# Side-chain choices for a minibinder against a streptococcal cytosolic protein

The surface covered on the target, a cytosolic protein from Streptococcus, consisted of strands bearing aromatic and aliphatic side chains, bordered by loops rich in aspartate, asparagine and glycine. The 80-residue helical binder met it mainly through helices 1, 4 and 5.

Target sequence: MVTGLDDAGRQGIDGVYYNPNGHPPYIISEAKYNKAKLGNTLSDGKQMSERWIDRRLENAVGEERIAAIQDAMEFGDVQSHLFNIKQDGRIIVNQLDEMAKKMK

Starting binder sequence: SRFRAAVRRAAERITPEILRLFGIDPALKRAGLNRLSSDRQYKLFAKHLGAIVEMLATAARRNPANARDYGERFERFLRQ

Structure prediction before any mutation:
């Protein structure tokens, strides 16, 4: 596990999780409640987009981990997920593409 | 609040069987949930539920060492 469980998030990134035998082994996660949406930023595009993540990732995970995670990104071993809690307690996870759009 | 209620409902969807996979006593989850008193604490609780769900959903097979790591972090949070 990399970051996000001991605090509310770092540098706007809610969590970065590591499961060494997972598919994928790395997950960049944003938590939302119900109908809350990913925001647009003035300079970095939509929250959770590749550009937005690239600008924040090193500060969120630190110098010791950034190279391994960036390498994993090049090999397709990182996914971005929207973690959504609905009013009835359902937990819905959607994968996001590089433009922070939900993938089918 | 509606947010807090939704988190409590999500907590009930994490079964005792799932909690045992992560080494968590179901009674500790219940006690820890009852001690939550702020939106920040509820958000952190929800993140732990999300990590459990993500670890179950993305693993090709179980990883007991990784499950223990996530479970220990959740237990530490629940005992605060």
């Amino acid at each position: 596990m990399v970051t996000g469980l001991d605090d509310a998030g770092r540098q706007g990134i809610d969590g970065v999780y590591y499961n060494p035998n997972g598919h994928p082994p790395y997950i960049i996660s944003e938590a939302k409640y119900n109908k809350a949406k990913l925001g647009n930023t003035l300079s970095d595009g939509k929250q959770m987009s590749e550009r937005w993540i690239d600008r924040r990732l090193e500060n969120a995970v630190g110098e010791e981990r950034i190279a391994a995670i960036q390498d994993a990104m090049e090999f397709g071993d990182v996914q971005s997920h929207l973690f959504n809690i609905k009013q009835d307690g359902r937990i819905i996870v959607n994968q996001l593409d590089e433009m922070a759009k939900k993938m089918k | 609040s509606r947010f807090r209620a939704a988190v409590r409902r999500a907590a009930e969807r994490i079964t005792p069987e799932i909690l045992r996979l992560f080494g968590i006593d179901p009674a500790l989850k219940r006690a820890g949930l009852n001690r939550l008193s702020s939106d920040r604490q509820y958000k952190l609780f929800a993140k732990h539920l999300g990590a459990i769900v993500e670890m179950l959903a993305t693993a090709a097979r179980r990883n007991p060492a990784n499950a223990r790591d996530y479970g220990e972090r959740f237990e530490r949070f629940l005992r605060q």

All structures and outcomes here were computed rather than measured, with binding judged by how a model scored the interface. Each design was built on the best one so far, called the working design. Residues belong to the binder unless marked as the target's.

## 1. Arg9 to Lys, Ala10 to Val

Replacing Arg9 with Lys and Ala10 with Val in helix 1 reduced predicted binding. Arg9 had hydrogen-bonded to the backbone of target Gln87 and rested against target Asp88, while Ala10 lay on target Gly89 and Ile91. The variant could not be placed reliably, so neither replacement could be singled out, and the starting sequence remained the working design.

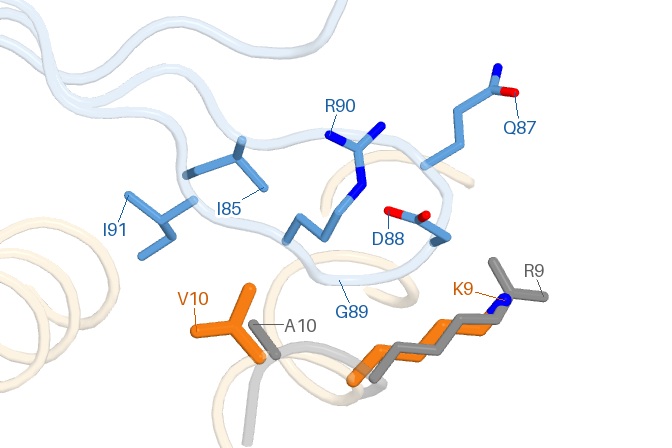
Arg9 to Lys and Ala10 to Val near target Gln87, Asp88, Gly89 and Ile91, with old side chains gray, new ones orange and target residues blue. Dashes in these pictures mark polar contacts in a single prediction; the text follows the consensus of the predictions, so the two can differ.

## 2. Lys47 to Asn

With Lys47 changed to Asn in helix 4, the modelled interaction became much stronger. Lysine had bonded to the backbone of target loop residues Gly4, Asp7, Ala8 and Asp14. Asparagine still touched target Asp14 but engaged the strands, hydrogen-bonding to target Ser29 and, through its own backbone, to target Tyr17. Arg40 also gained a salt bridge with target Asp14. A short polar side chain probably let the helix settle better against the strands. This became the working design.

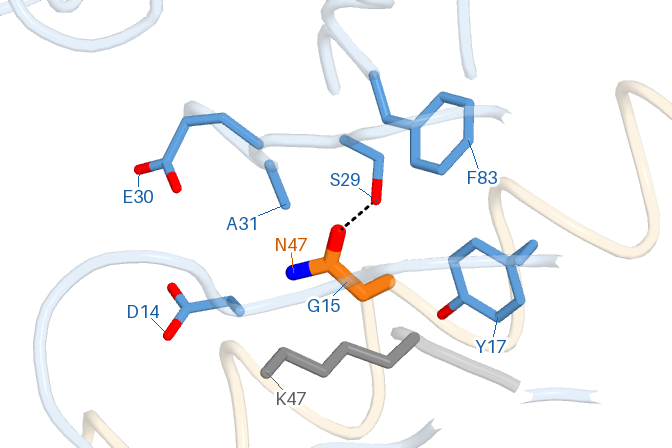
Lys47 to Asn among target Asp14, Tyr17 and Ser29.

## 3. Glu54 to Phe, Asn66 to Ala

Glu54 to Phe in helix 4, paired with Asn66 to Ala in helix 5, improved predicted binding. Glutamate had hydrogen-bonded to target His81 beside the nonpolar target Phe83 and Val93. Phenylalanine lay against target Ile27, His81 and Val93, a patch that plausibly suited a ring better than a charge. Position 66 exchanged a hydrogen bond to target Asn19 for contact with target Asn21. Both replacements were carried forward, their separate contributions unknown.

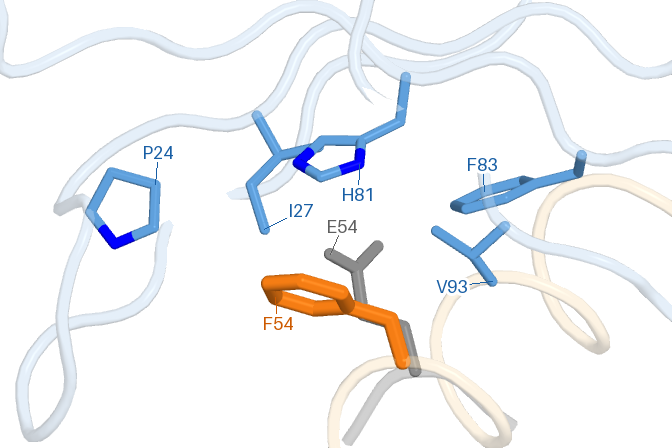
Glu54 to Phe beside target Ile27, His81, Phe83 and Val93.

## 4. Tyr70 to Phe

Tyr70 to Phe in helix 5 left predicted binding essentially unchanged. Either ring rested on target Tyr17, suggesting that the hydroxyl added little in this setting. The working design kept tyrosine.

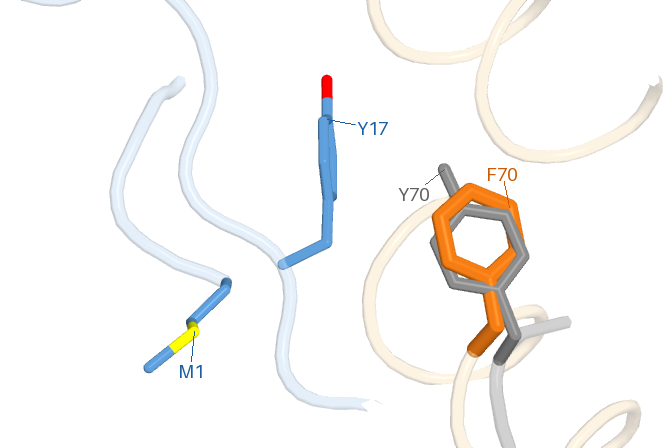
Tyr70 to Phe with target Met1 and Tyr17.

## 5. Ala59 to Gln

Changing Ala59 to Gln, in the loop between helices 4 and 5, was predicted to be helpful. Alanine had made no lasting contact, whereas the longer glutamine hydrogen-bonded to the backbone of target His23. Ala51 also gained contact with target Phe83. The amide seemed to supply an extra anchor at the edge of the site, and it joined the working design.

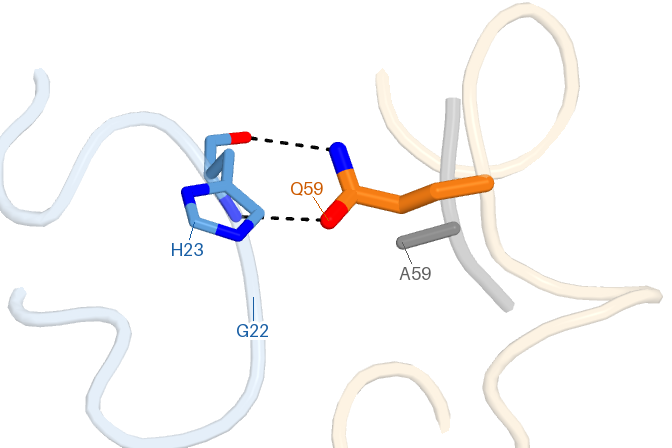
Ala59 to Gln next to target Gly22 and His23.

## 6. Leu44 to Arg

Leu44 to Arg in helix 4 was predicted to be harmless, though no help. Leucine had leaned on target Asp14, and arginine found no steady partner despite the acidic loop nearby. The leucine contact apparently mattered little, and the replacement was not kept.

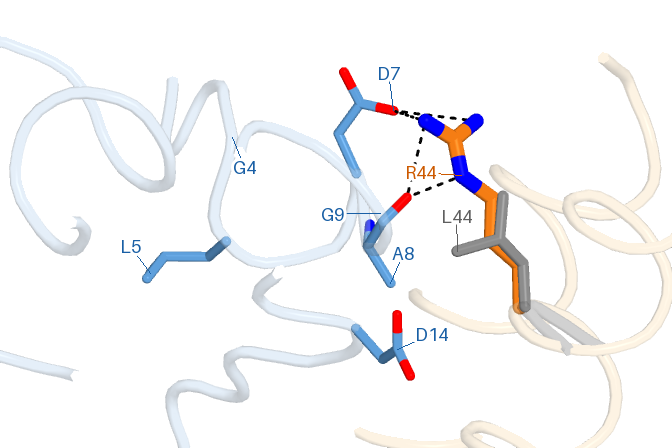
Leu44 to Arg near target Leu5, Asp7 and Asp14.

## 7. Ala51 to Tyr

The modelled interaction held about level when Ala51 in helix 4 became Tyr. The ring preserved alanine's contacts with target Tyr17 and Phe83, reached target Ile27 and hydrogen-bonded to target Asn19. However, Phe54 lost contact with target Pro24, and Tyr70 with target Asn19, which may have offset the gains. Alanine stayed.

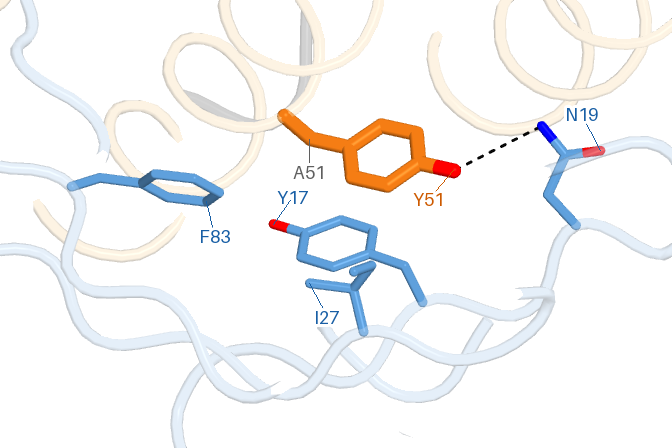
Ala51 to Tyr among target Tyr17, Asn19, Ile27 and Phe83.

## 8. Ala51 to Phe

Ala51 to Phe made no clear difference to predicted binding. The ring added target Asn19 and Ile27 to alanine's partners, but helix 5 gave up contacts with target Asn19 and Asn21. Both aromatic replacements thus found room here, yet seemed to redistribute contacts without a net benefit. The working design was left as it was.

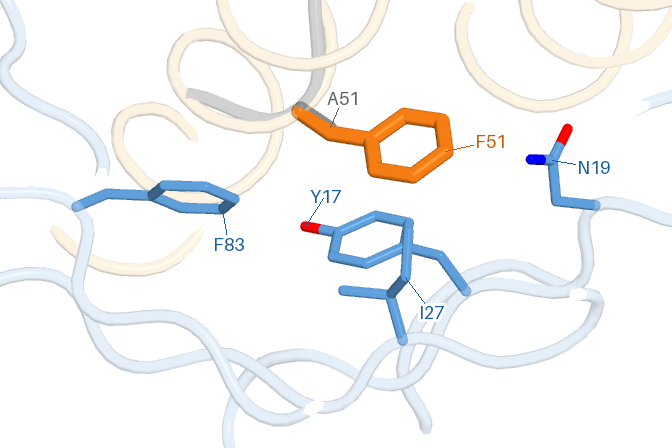
Ala51 to Phe with target Tyr17, Asn19, Ile27 and Phe83.

## 9. Gln59 to Arg

The design carrying Gln59 to Arg was predicted to bind more weakly. Arginine hydrogen-bonded to target Asn19 and touched target Gly22, but the bond to the target His23 backbone disappeared. Ala65 and Ala66 also came away from target Asn21. Glutamine probably matched the geometry of this target loop better, and it was retained.

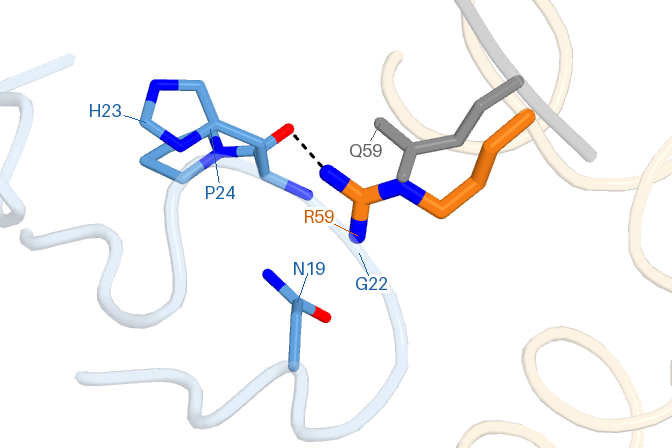
Gln59 to Arg beside target Asn19, Gly22 and His23.

## 10. Ala6 to Glu, Leu44 to Asn, Leu49 to Val

Together, Ala6 to Glu, Leu44 to Asn and Leu49 to Val sharply reduced predicted binding. Ala6 in helix 1 had fitted against target Tyr33 and Gln87, while in helix 4 Leu44 met target Asp14 and Leu49 only grazed target Ile91. No dependable arrangement emerged for the variant. Crowding at position 6 or poorer internal packing at 49 were possible causes, but could not be separated. All three were dropped.

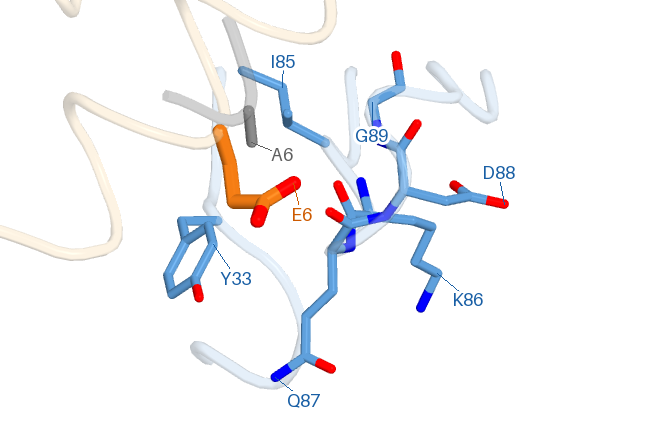
Ala6 to Glu near target Tyr33, Ile85 and Gln87.

## 11. Arg13 to Asp, Phe54 to Ile

Arg13 to Asp with Phe54 to Ile was far inferior by the score. Arg13 in helix 1 had held target Asp88 through both a salt bridge and a bond to its backbone. Aspartate lost both, merely brushing target Gly89, and brought a negative charge toward that acidic turn. Isoleucine kept most of the partners of Phe54, trading target Pro24 for target Phe83. The lost charge pair looked the likelier cause, although it was not tested alone. Neither replacement was kept.

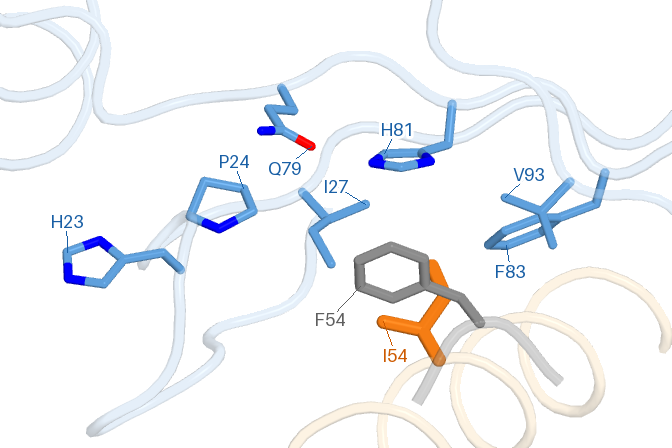
Phe54 to Ile among target Pro24, Ile27, His81, Phe83 and Val93.

## 12. Leu44 to Arg, Phe54 to His

The modelled interaction weakened when Leu44 to Arg was combined with Phe54 to His. Position 44 shifted from target Asp14 to target Leu5. Histidine stayed on target His81 and Val93 but no longer reached target Pro24 or Ile27. Since Arg44 alone had been neutral, the more polar ring at 54 was probably responsible, covering the hydrophobic patch less well. The pair was set aside.

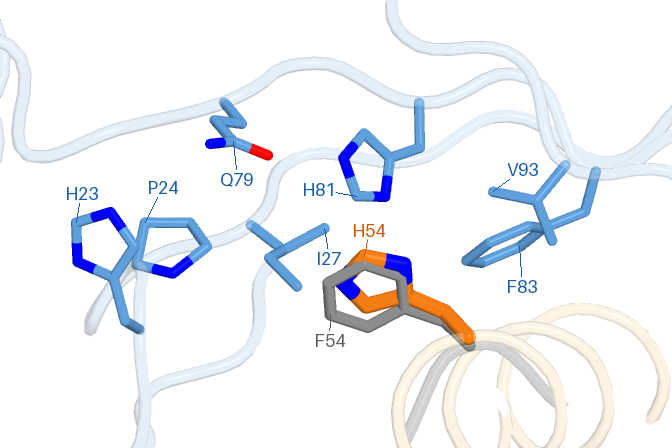
Phe54 to His with target Pro24, Ile27, His81 and Val93.

## 13. Ala6 to Gln, Val7 to Tyr, Arg73 to Phe

The combination of Ala6 to Gln, Val7 to Tyr and Arg73 to Phe was predicted to be very harmful. In helix 1, Ala6 had sat against target Tyr33 and Gln87, and Val7 had just reached target Ile85. Arg73 in helix 5 had contacted target Met1, Thr3 and Tyr17 and bonded to the target Tyr18 backbone. The variant's placement was too uncertain to interpret, so excess bulk on helix 1 remained only a plausible explanation. Nothing was carried forward.

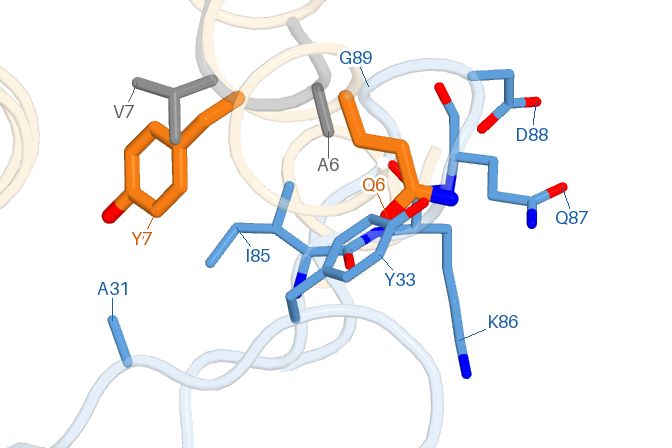
Ala6 to Gln and Val7 to Tyr, overlaid on the earlier design's pose, near target Tyr33, Ile85 and Gln87.

## 14. Ala6 to Gly, Asn47 to Ser

Predicted binding was about the same after Ala6 to Gly and Asn47 to Ser. Glycine made only glancing contact with target Tyr33, Ile85 and Gly89. Serine preserved asparagine's contacts with target Asp14, Tyr17 and Ser29 and added a side-chain bond to that tyrosine. This fitted a preference for small residues at 6 and short polar ones at 47, but the working design did not change.

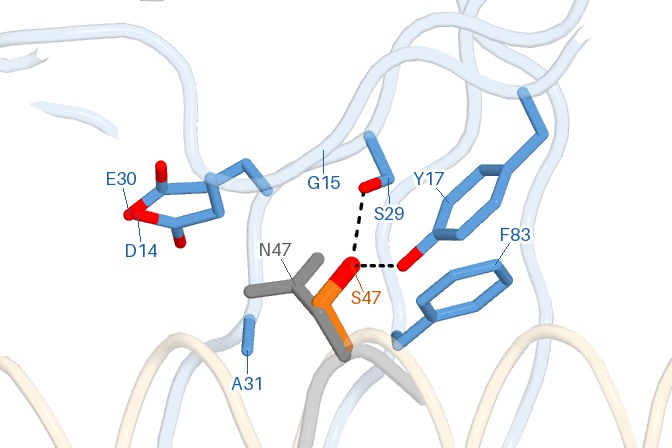
Asn47 to Ser among target Asp14, Tyr17 and Ser29.

## 15. Gln59 to Asn, Arg73 to Ala

Gln59 to Asn plus Arg73 to Ala was roughly equivalent by the score. The shorter amide lost the bond to target His23, and Ala73 touched only target Met1. New contacts from Asp69 to target Asn19 and Asn21, and from His48 to target Tyr17, may have compensated, though the contacts did not fully explain the result. Neither replacement was adopted.

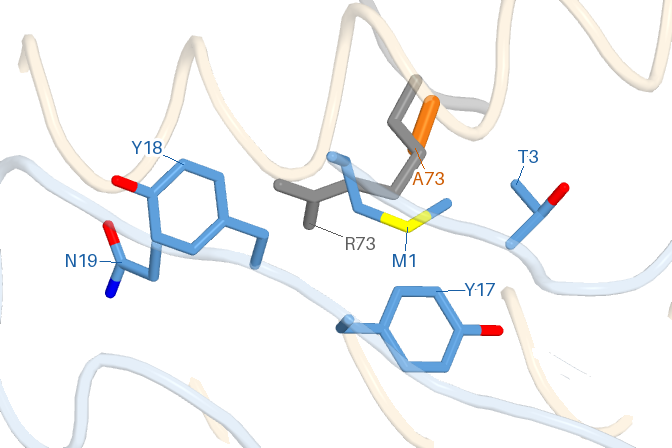
Arg73 to Ala beside target Met1, Thr3, Tyr17 and Tyr18.

## 16. Asp69 to Tyr, Arg73 to Tyr

Changing both Asp69 and Arg73 to Tyr in helix 5 was predicted to be neutral. Position 69 swapped a hydrogen bond to target Asn21 for contact with target Tyr18 and Pro20, while Tyr73 retained only target Met1. Added ring packing may have balanced the lost polar bonds. The working design stood.

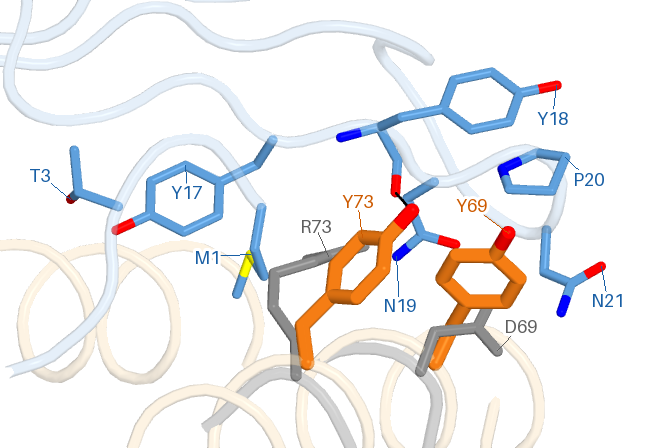
Asp69 to Tyr and Arg73 to Tyr near target Met1, Tyr18, Pro20 and Asn21.

## 17. Leu49 to Lys

Leu49 to Lys in helix 4 made the modelled interaction far weaker. Leucine had scarcely reached target Ile91, and the variant had no trustworthy bound structure, so direct contacts did not explain the loss. The leucine may have supported the binder's own core, where a charge would be costly. It was retained.

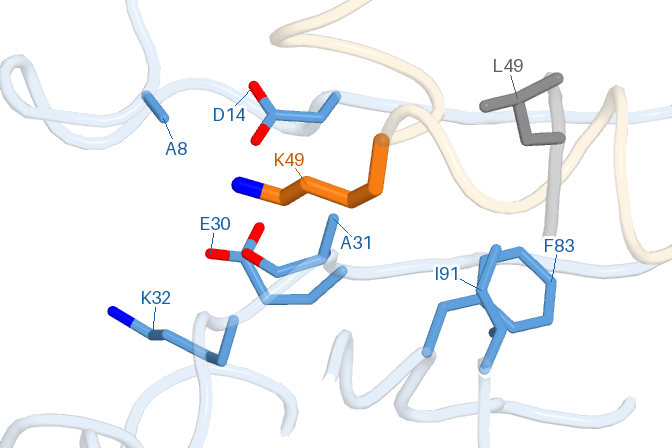
Leu49 to Lys, overlaid on the earlier design's pose, with target Ala31, Phe83 and Ile91.

## 18. Ala10 to Val, Tyr70 to Phe, Arg73 to Gln

With Ala10 to Val, Tyr70 to Phe and Arg73 to Gln, the binder was predicted to bind more tightly. Valine kept alanine's place on target Gly89 and Ile91. Tyr70 had by now touched only target Asn19, whereas Phe70 also met target Tyr17 and Ile27. Gln73 preserved arginine's bond to the target Tyr18 backbone, and Arg35 gained a salt bridge with target Asp6.

All three were kept, but none could take the credit alone, and Phe70 had earlier been neutral by itself. The tolerance of Val10 here suggested that Arg9 to Lys had been the problem in design 1, although the backgrounds differed.

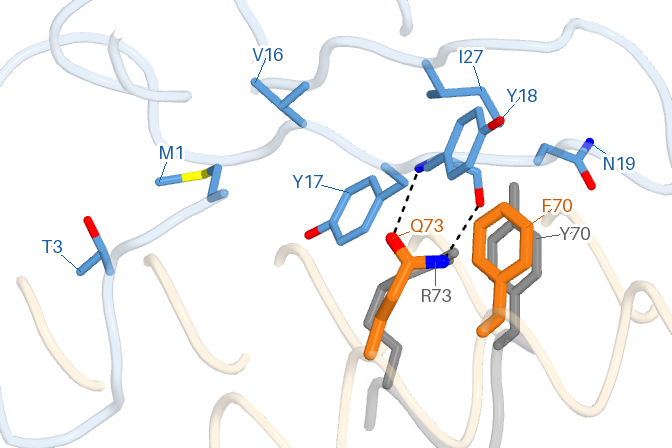
Tyr70 to Phe and Arg73 to Gln beside target Tyr17, Tyr18, Asn19 and Ile27.

## What the predictions favored

Design 18 was the best overall, with predicted binding greatly improved over the start. It carried Ala10 to Val, Lys47 to Asn, Glu54 to Phe, Ala59 to Gln, Asn66 to Ala, Tyr70 to Phe and Arg73 to Gln.

Final binder sequence: SRFRAAVRRVAERITPEILRLFGIDPALKRAGLNRLSSDRQYKLFANHLGAIVFMLATQARRNPAAARDFGEQFERFLRQ

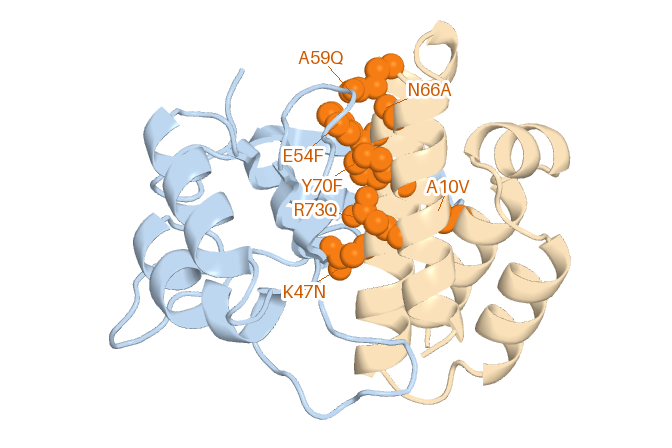
The whole final complex, with the target pale blue, the binder pale orange and side chains that differ from the start as orange spheres.

On helix 4, the predictions favored a short polar residue at 47, Asn or Ser, beside target Tyr17 and Ser29, and phenylalanine at 54 over target Pro24, Ile27, His81 and Val93. On helix 1, they favored keeping Arg9 and Arg13 at the turn around target Asp88, a small residue at 6 against target Tyr33, and a compact nonpolar one at 10. Glutamine suited position 59 near the target His23 backbone, and Phe70 with Gln73 covered target Tyr17 to Asn19.

Positions 44, 51, 69 and 73 tolerated variety, and extra bulk at 51 brought no predicted gain. The predictions argued against lysine at 47 or 49 and arginine at 59. Less directly, because the evidence came from combined replacements, they also disfavored larger residues at 6, an acid at 13 and polar side chains at 54.